Editing a nanobody against a Bacillaceae phage protein

Target, a phage protein from Bacillaceae (possibly a single domain): MRATISEEWLQMIDEKIYLDLEIHVINKRLILSEKKGTKGYSKHLESIIKEKIEDRKRVSEFLRKNGIKVDDPIPEDEHFVEYHYSCKVDGGYKEGTMKYWKHALRYSLKKRLGKYFATRE

Starting nanobody, numbered sequentially like the target: QVQLQESGGGLVQAGGSLRLSCTYSGQSLKDAFMGWFRQAPGKERETVATIAPDGDEAQYADAVKGRFTISRDNAKDTVYLEMNSLKPEDTAVYYCASLTDRHYRANGLNWGQGTQVTVSS

Computed backbone of the complex, before any changes:
């Protein structure tokens, strides 16, 4: 079987991955809003992405301080995405993979980001 | 302890229809992301259809789009796959899977034992 990593560390790896994806999604929305000339919405999105980037910085520092590396995604499956990680532990390194079901990942991102994109119509 | 039980498989002529059922025991499925997967001999397991916990958001593999419908009845803890216009290429063992992890890590998938679907010419 694989490396046994604390649930706290696994949750921080999850959070890093989610923040990367959230920042990507928000950035795409911001580019579109700027092209449409919707200045209020663009300023709203700018404040959100700044907050998410600060959160990502804190999570990344936690990972670095604990010897945890998370690689870029491996696009080997049309339905799943994988992230390899390694963790420094006593006597060496432990390795593992965070595997996400793409549809479930998108659903979860929608739930985490829905309040920022909420409909008013 | 979560268990998934598939039923409804069998032998059918090309162009025919089958309805698969997957019942969940041990806990309620209301918070679970659910899916149907299939594996043909000598091939890797592939996603067929997935459905969000609230039942409003479903996704399908391109090969089955327009022919298959996934649905869920949370009161009965049951997920269905209605298969129409079946083709010999649909021949496979069909597996139900559930995912209840808050981050939707596929590492935590629960799998059924599978049900055989055979489509003859």
């Amino acid at each position: 079987m694989r490396a046994t990593i604390s649930e706290e560390w696994l949750q921080m790896i999850d959070e890093k991955i989610y923040l990367d994806l959230e920042i990507h999604v928000i950035n795409k929305r911001l580019i579109l809003s700027e092209k449409k000339g919707t200045k209020g919405y663009s300023k709203h999105l700018e404040s959100i992405i700044k907050e998410k980037i600060e959160d990502r910085k804190r999570v990344s520092e936690f990972l670095r301080k604990n010897g945890i590396k998370v690689d870029d995604p491996i696009p080997e499956d049309e339905h799943f995405v994988e992230y390899h990680y390694s963790c420094k532990v006593d006597g060496g390194y432990k390795e593992g993979t965070m595997k996400y079901w793409k549809h479930a990942l998108r659903y979860s991102l929608k739930k985490r980001l829905g309040k920022y994109f909420a409909t008013r119509e | 302890q979560v268990q998934l039980q598939e039923s409804g498989g069998g032998l059918v002529q090309a162009g025919g229809s089958l309805r698969l059922s997957c019942t969940y025991s041990g806990q309620s499925l209301k918070d679970a992301f659910m899916g149907w997967f299939r594996q043909a001999p000598g091939k890797e397991r592939e996603t067929v259809a997935t459905i969000a916990p609230d039942g409003d958001e479903a996704q399908y593999a391109d090969a089955v789009k327009g022919r298959f419908t996934i649905s869920r009845d949370n009161a009965k803890d049951t997920v269905y796959l209605e298969m129409n216009s079946l083709k010999p290429e649909d021949t496979a063992v069909y597996y139900c899977a559930s995912l209840t992890d808050r981050h939707y890590r596929a590492n935590g998938l629960n799998w059924g034992q599978g049900t055989q679907v055979t489509v003859s010419s």

All structures and outcomes here are computed by a model, not measured in the laboratory.

Variant 1. A106->R, in the binder's CDR3, ranks lower than the starting design, which remains the baseline. The alanine rests against target F80, K99 and Y100 and shares a backbone hydrogen bond with K99. Arginine gains a salt bridge to target E76, but loses that bond and brings its positive charge near K99. Binder R105 also lets go of target D14, suggesting that the long side chain unsettles the loop.

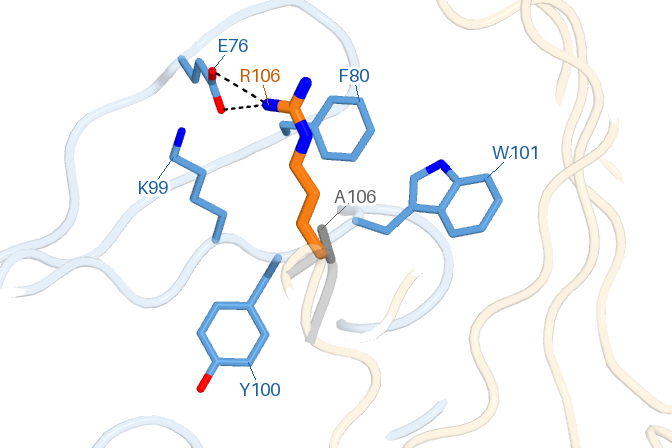
A106->R near target E76, F80 and K99, with the old side chain gray, the new one orange and target residues blue. These views use one predicted model apiece and draw its polar contacts as dashes; the text counts only contacts that most of the models share.

Variant 2. E57->M in CDR2, with L99->F and R102->N in CDR3, is strongly disfavored by the calculation. In the baseline, binder L99 lies against target W101, while E57 and R102 only graze the target. The model finds no reliable placement for this variant, so the loss cannot be traced to any one edit.

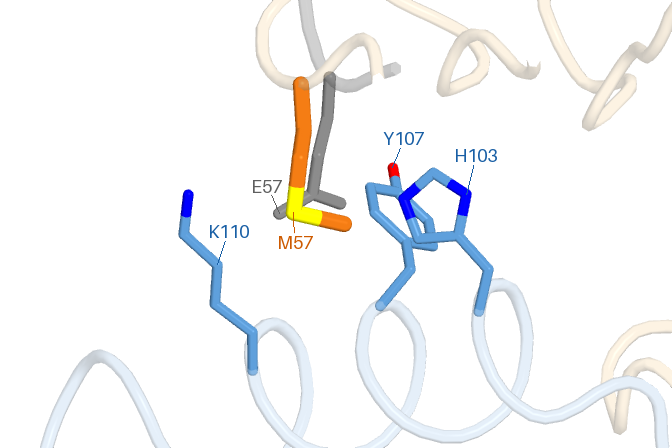
E57->M beside target H103, Y107 and K110.

Variant 3. With L99->Y alone, predicted affinity is lower. Tyrosine keeps leucine's contact with target W101 and adds target A104, but binder R105 loses its salt bridge to target D14, and binder A106 leaves target Y100. The larger ring probably gains its contact by shifting the rest of CDR3.

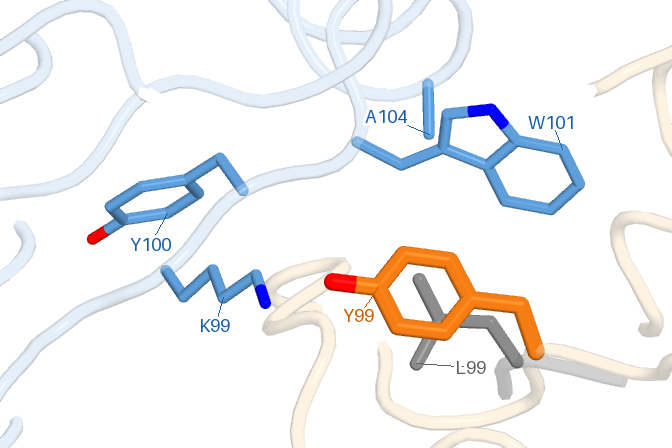
L99->Y beside target W101 and A104.

Variant 4. H103->Y, in CDR3, ranks higher and becomes the baseline. The histidine touches target D14 and Y18 and hydrogen-bonds to D14. Tyrosine keeps both contacts and the backbone hydrogen bond to Y18, extends to target Q11 and E15, and hydrogen-bonds to E15 instead. A longer aromatic side chain with a polar tip seems to cover this acidic helix better.

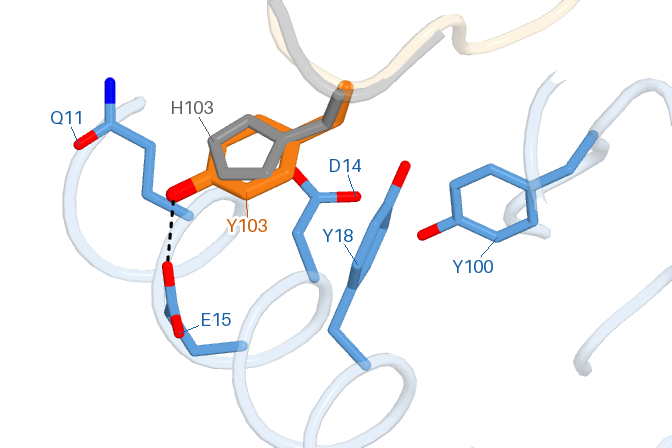
H103->Y against target Q11, D14, E15 and Y18.

Variant 5. Y103->L has a large negative predicted effect. Leucine touches only target D14, giving up Q11, E15, Y18 and tyrosine's hydrogen bonds. Binder R105 loses D14 too, and a new hydrogen bond from binder Q59 to target R106 does not compensate. Hydrophobicity alone appears insufficient here, so tyrosine stays.

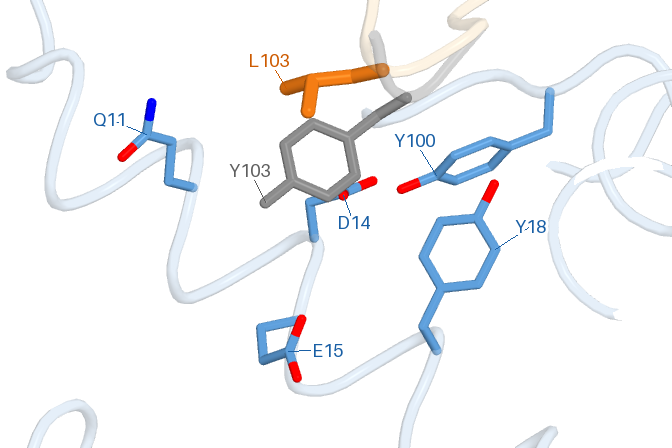
Y103->L near target Q11, D14, E15 and Y18.

Variant 6. D54->V, in CDR2, leaves the ranking essentially unchanged and is not kept. Aspartate and valine both merely brush target Y107. Exchanging a short acid for a short hydrophobic group probably matters little when neither engages the target.

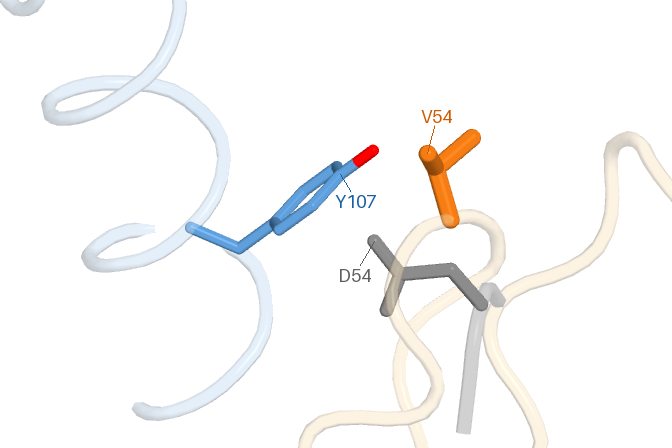
D54->V near target Y107.

Variant 7. F33->L in CDR1, with D54->N and Y103->I, ranks far lower. The variant cannot be placed with confidence. It removes both binder F33's ring, which contacts target W101, H103, A104 and Y107, and the tyrosine on the acidic helix. Either loss could matter, but their effects are not separated.

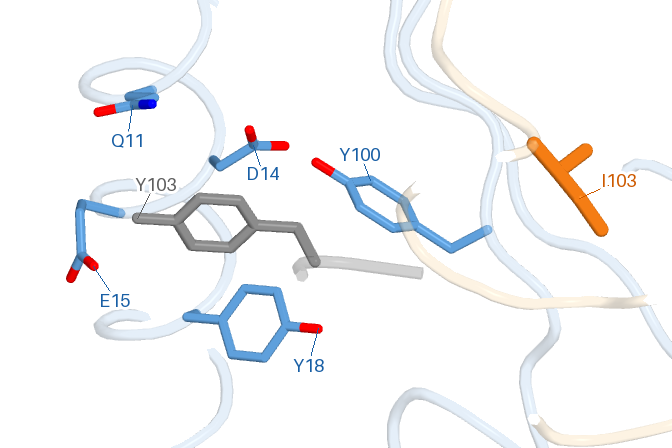
Y103->I overlaid on the baseline pose, near target D14, E15 and Y18.

Variant 8. R105->K, in CDR3, is computed to be unfavorable. Arginine forms salt bridges with target E7 and D14 while lying against target M98. Lysine retains D14 and M98 and adds target Y100, but loses E7. Since the charge is unchanged, arginine's longer reach and broad guanidinium group are the likely advantage.

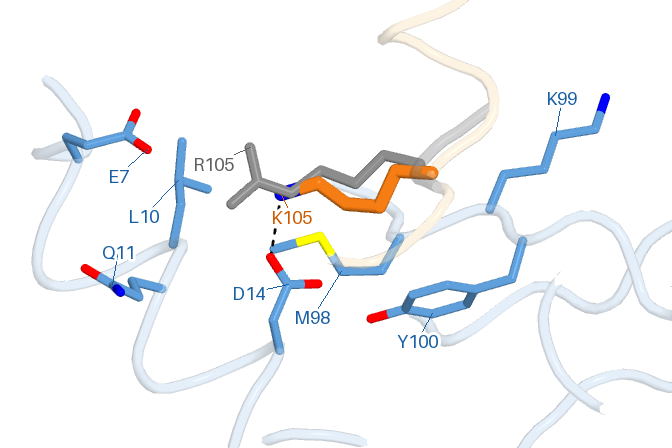
R105->K among target E7, D14, M98 and Y100.

Variant 9. Combining F33->L with the CDR3 edits Y103->M and L109->Y gives a much lower predicted affinity. The rings at binder positions 33 and 103 are again removed, and a bulkier residue replaces the leucine touching target W101. With no dependable structure, the new contacts and each edit's share remain unknown.

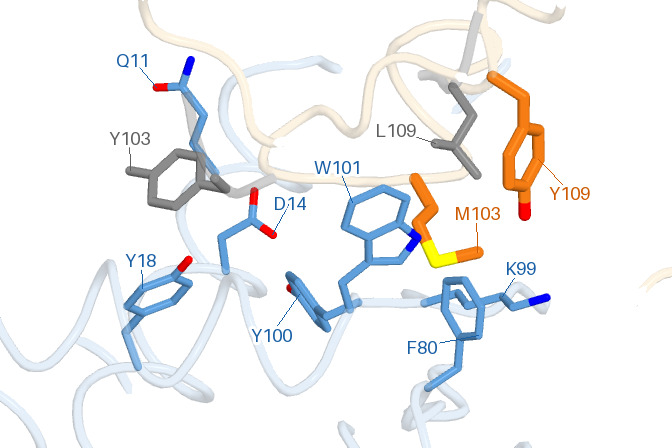
Y103->M and L109->Y overlaid on the baseline pose, with target D14, Y18, F80 and W101.

Variant 10. A106->T is computed to be about neutral, and the baseline keeps alanine. Threonine preserves the contacts with target F80 and K99 and the backbone pairing, adding contact with target Y100 and another hydrogen bond to K99's backbone. Unlike arginine, this small residue seems to fit, though its extra contacts bring no clear gain.

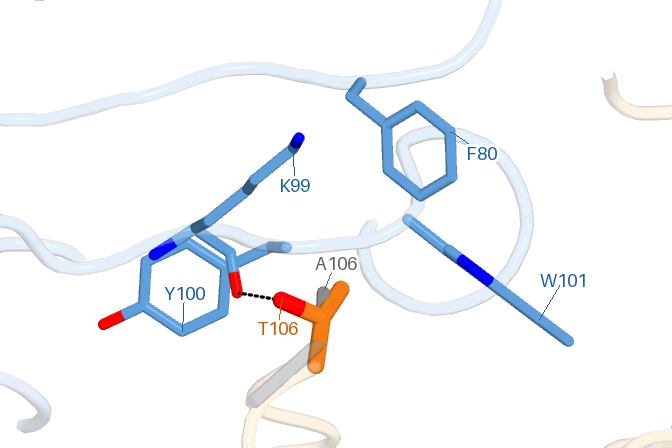
A106->T against target F80, K99 and Y100.

Variant 11. The calculation heavily disfavors Y103->R, Y104->F and A106->S together, all in CDR3. Arginine forms a salt bridge with target D14, but loses tyrosine's other contacts and sits near the like charge of target R112. Binder R105 loses its own bridge to D14. Phenylalanine no longer holds target A104, and serine only skims target K99. The loop loosens throughout, so no single edit can be blamed.

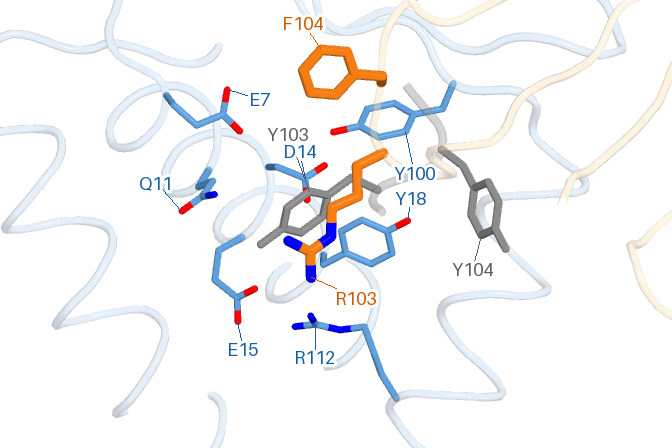
Y103->R and Y104->F with target D14, E15, Y18 and R112.

Variant 12. G35->Y in CDR1, with T50->Q in CDR2 and L99->V, ranks lower. The new tyrosine reaches target W101, which glycine hardly touches, and glutamine keeps threonine's hydrogen bond to target H103. However, binder positions 33, 50 and 99 all lose most or all of their contact with W101. One added ring apparently does not replace the existing fit around the tryptophan.

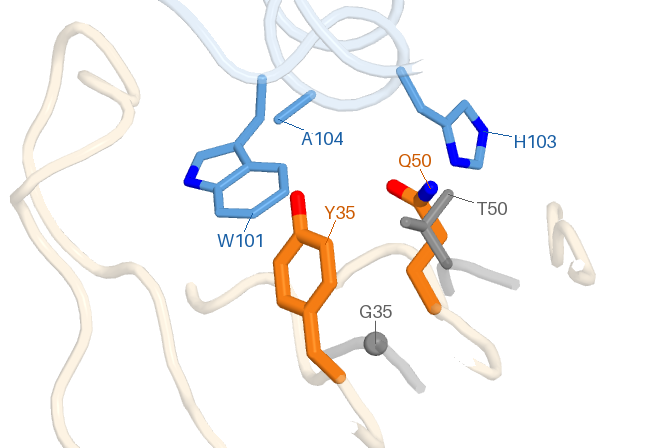
T50->Q and G35->Y near target W101, H103 and A104.

Variant 13. E57->R makes no appreciable difference to predicted affinity and is not adopted. In the current baseline, the glutamate forms a salt bridge with target K110. Arginine puts a like charge there instead, while binder Q59 gains a hydrogen bond to target R106. That gain may offset the loss, or the bridge may simply contribute little.

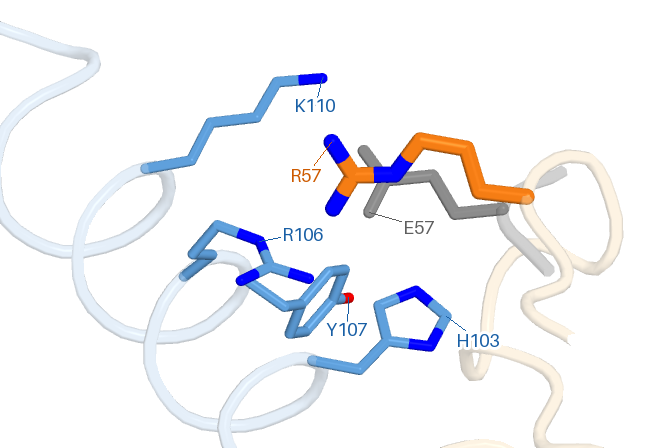
E57->R near target R106, Y107 and K110.

Variant 14. For L109->W, the predicted effect is negative. Both leucine and tryptophan contact target W101. With the larger residue, binder T47 gains contact with W101 but binder F33 loses it, which suggests that extra bulk disturbs an already close fit.

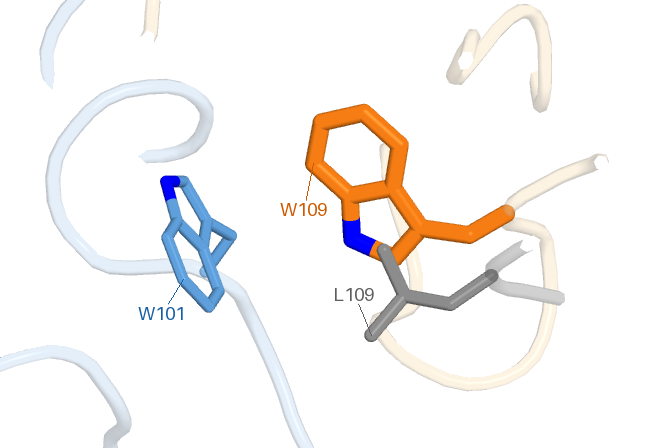
L109->W beside target W101.

Variant 15. F33->L, Y103->R and R105->K together rank far below the baseline. Leucine loses target Y107. The new arginine bridges to target E7 but leaves Q11, E15 and Y18, while the lysine gives up E7, D14 and M98. Binder R102 moves onto target D14 and Y18, and binder A106 loses its backbone bond to target K99. CDR3 appears to settle differently, and its new salt bridges do not make up for the combined losses.

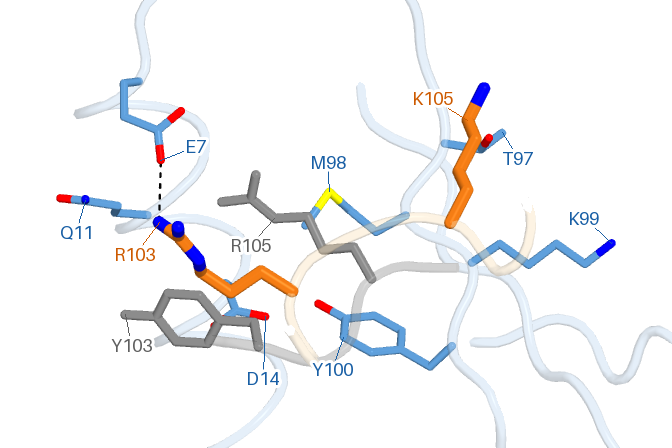
Y103->R and R105->K near target E7, D14, M98 and K99.

Variant 16. A52->D in CDR2, with N107->D and L109->I in CDR3, is favored by the calculation, and all three edits enter the baseline. Binder position 52 still touches target Y107, position 109 still touches target W101, and position 107 goes from faint contact with target T97 and K99 to none that persists. These contacts do not explain the gain. Added negative charge might suit the target's nearby lysines, but no edit is tested alone.

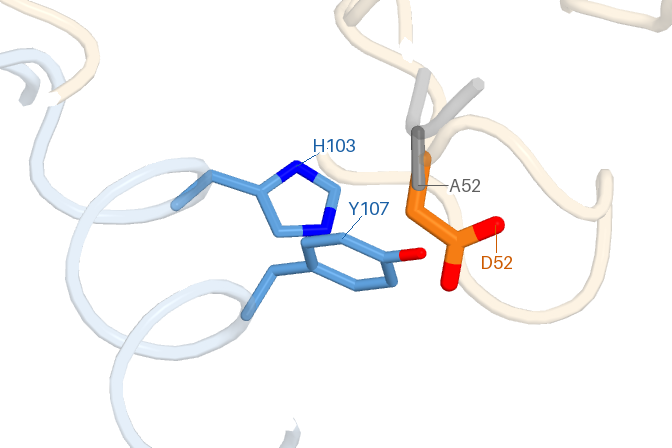
A52->D near target H103 and Y107.

Variant 17. With D54->E, predicted affinity is higher, and the edit is kept. Aspartate scarcely reaches target Y107, whereas glutamate lies against it and forms a hydrogen bond. Binder T50 also gains contact with target H103, and binder A106 with target Y100. Glutamate's extra methylene probably supplies the reach that both aspartate and valine lack.

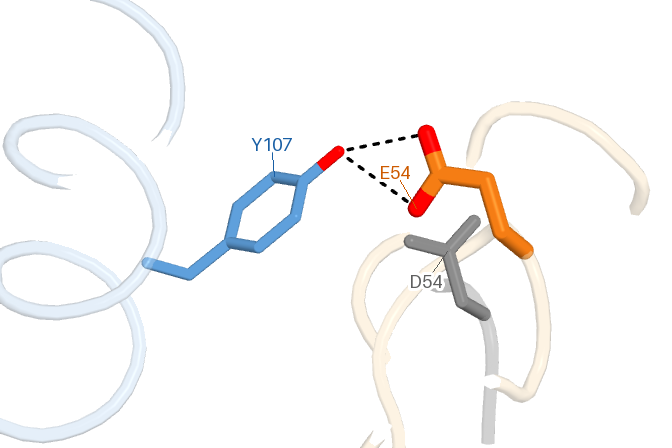
D54->E beside target Y107.

The best design carries A52->D, D54->E, H103->Y, N107->D and L109->I. It ranks far above the start, and its interface is predicted with confidence.

Final nanobody: QVQLQESGGGLVQAGGSLRLSCTYSGQSLKDAFMGWFRQAPGKERETVATIDPEGDEAQYADAVKGRFTISRDNAKDTVYLEMNSLKPEDTAVYYCASLTDRYYRADGINWGQGTQVTVSS

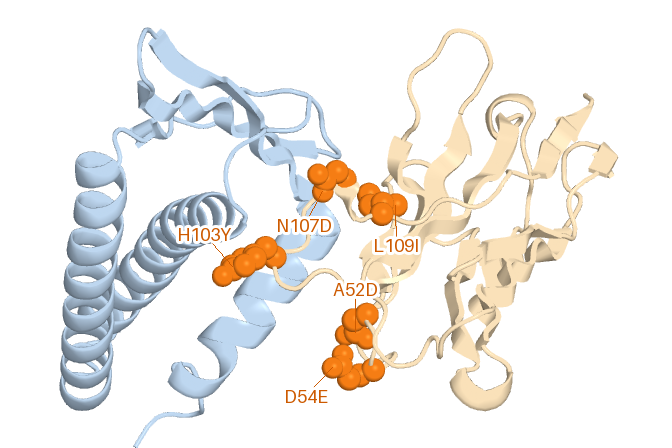
The final complex, with the target pale blue, the binder pale orange and side chains that differ from the start as orange spheres.

On the target's acidic helix, the predictions favor tyrosine at binder position 103, spanning target Q11, D14, E15 and Y18, and arginine at 105, bridging target E7 and D14. They favor a small residue, alanine or threonine, at binder position 106, where the backbone pairs with target K99.

Around target W101, the favored designs keep binder F33 and the unedited framework residue F37, with medium aliphatic side chains at 99 and 109. Target Y107 meets binder F33, D52, P53 and Y104, and the calculation prefers the longer acid, glutamate, at binder position 54. Charge at binder position 57 seems to matter little.

The predictions argue against bulky aromatics at binder positions 99 and 109, arginine at 106, leucine at 103 and lysine at 105. New contacts tend not to help when they come at the expense of binder F33's hold on target W101 or CDR3's hold on the acidic helix.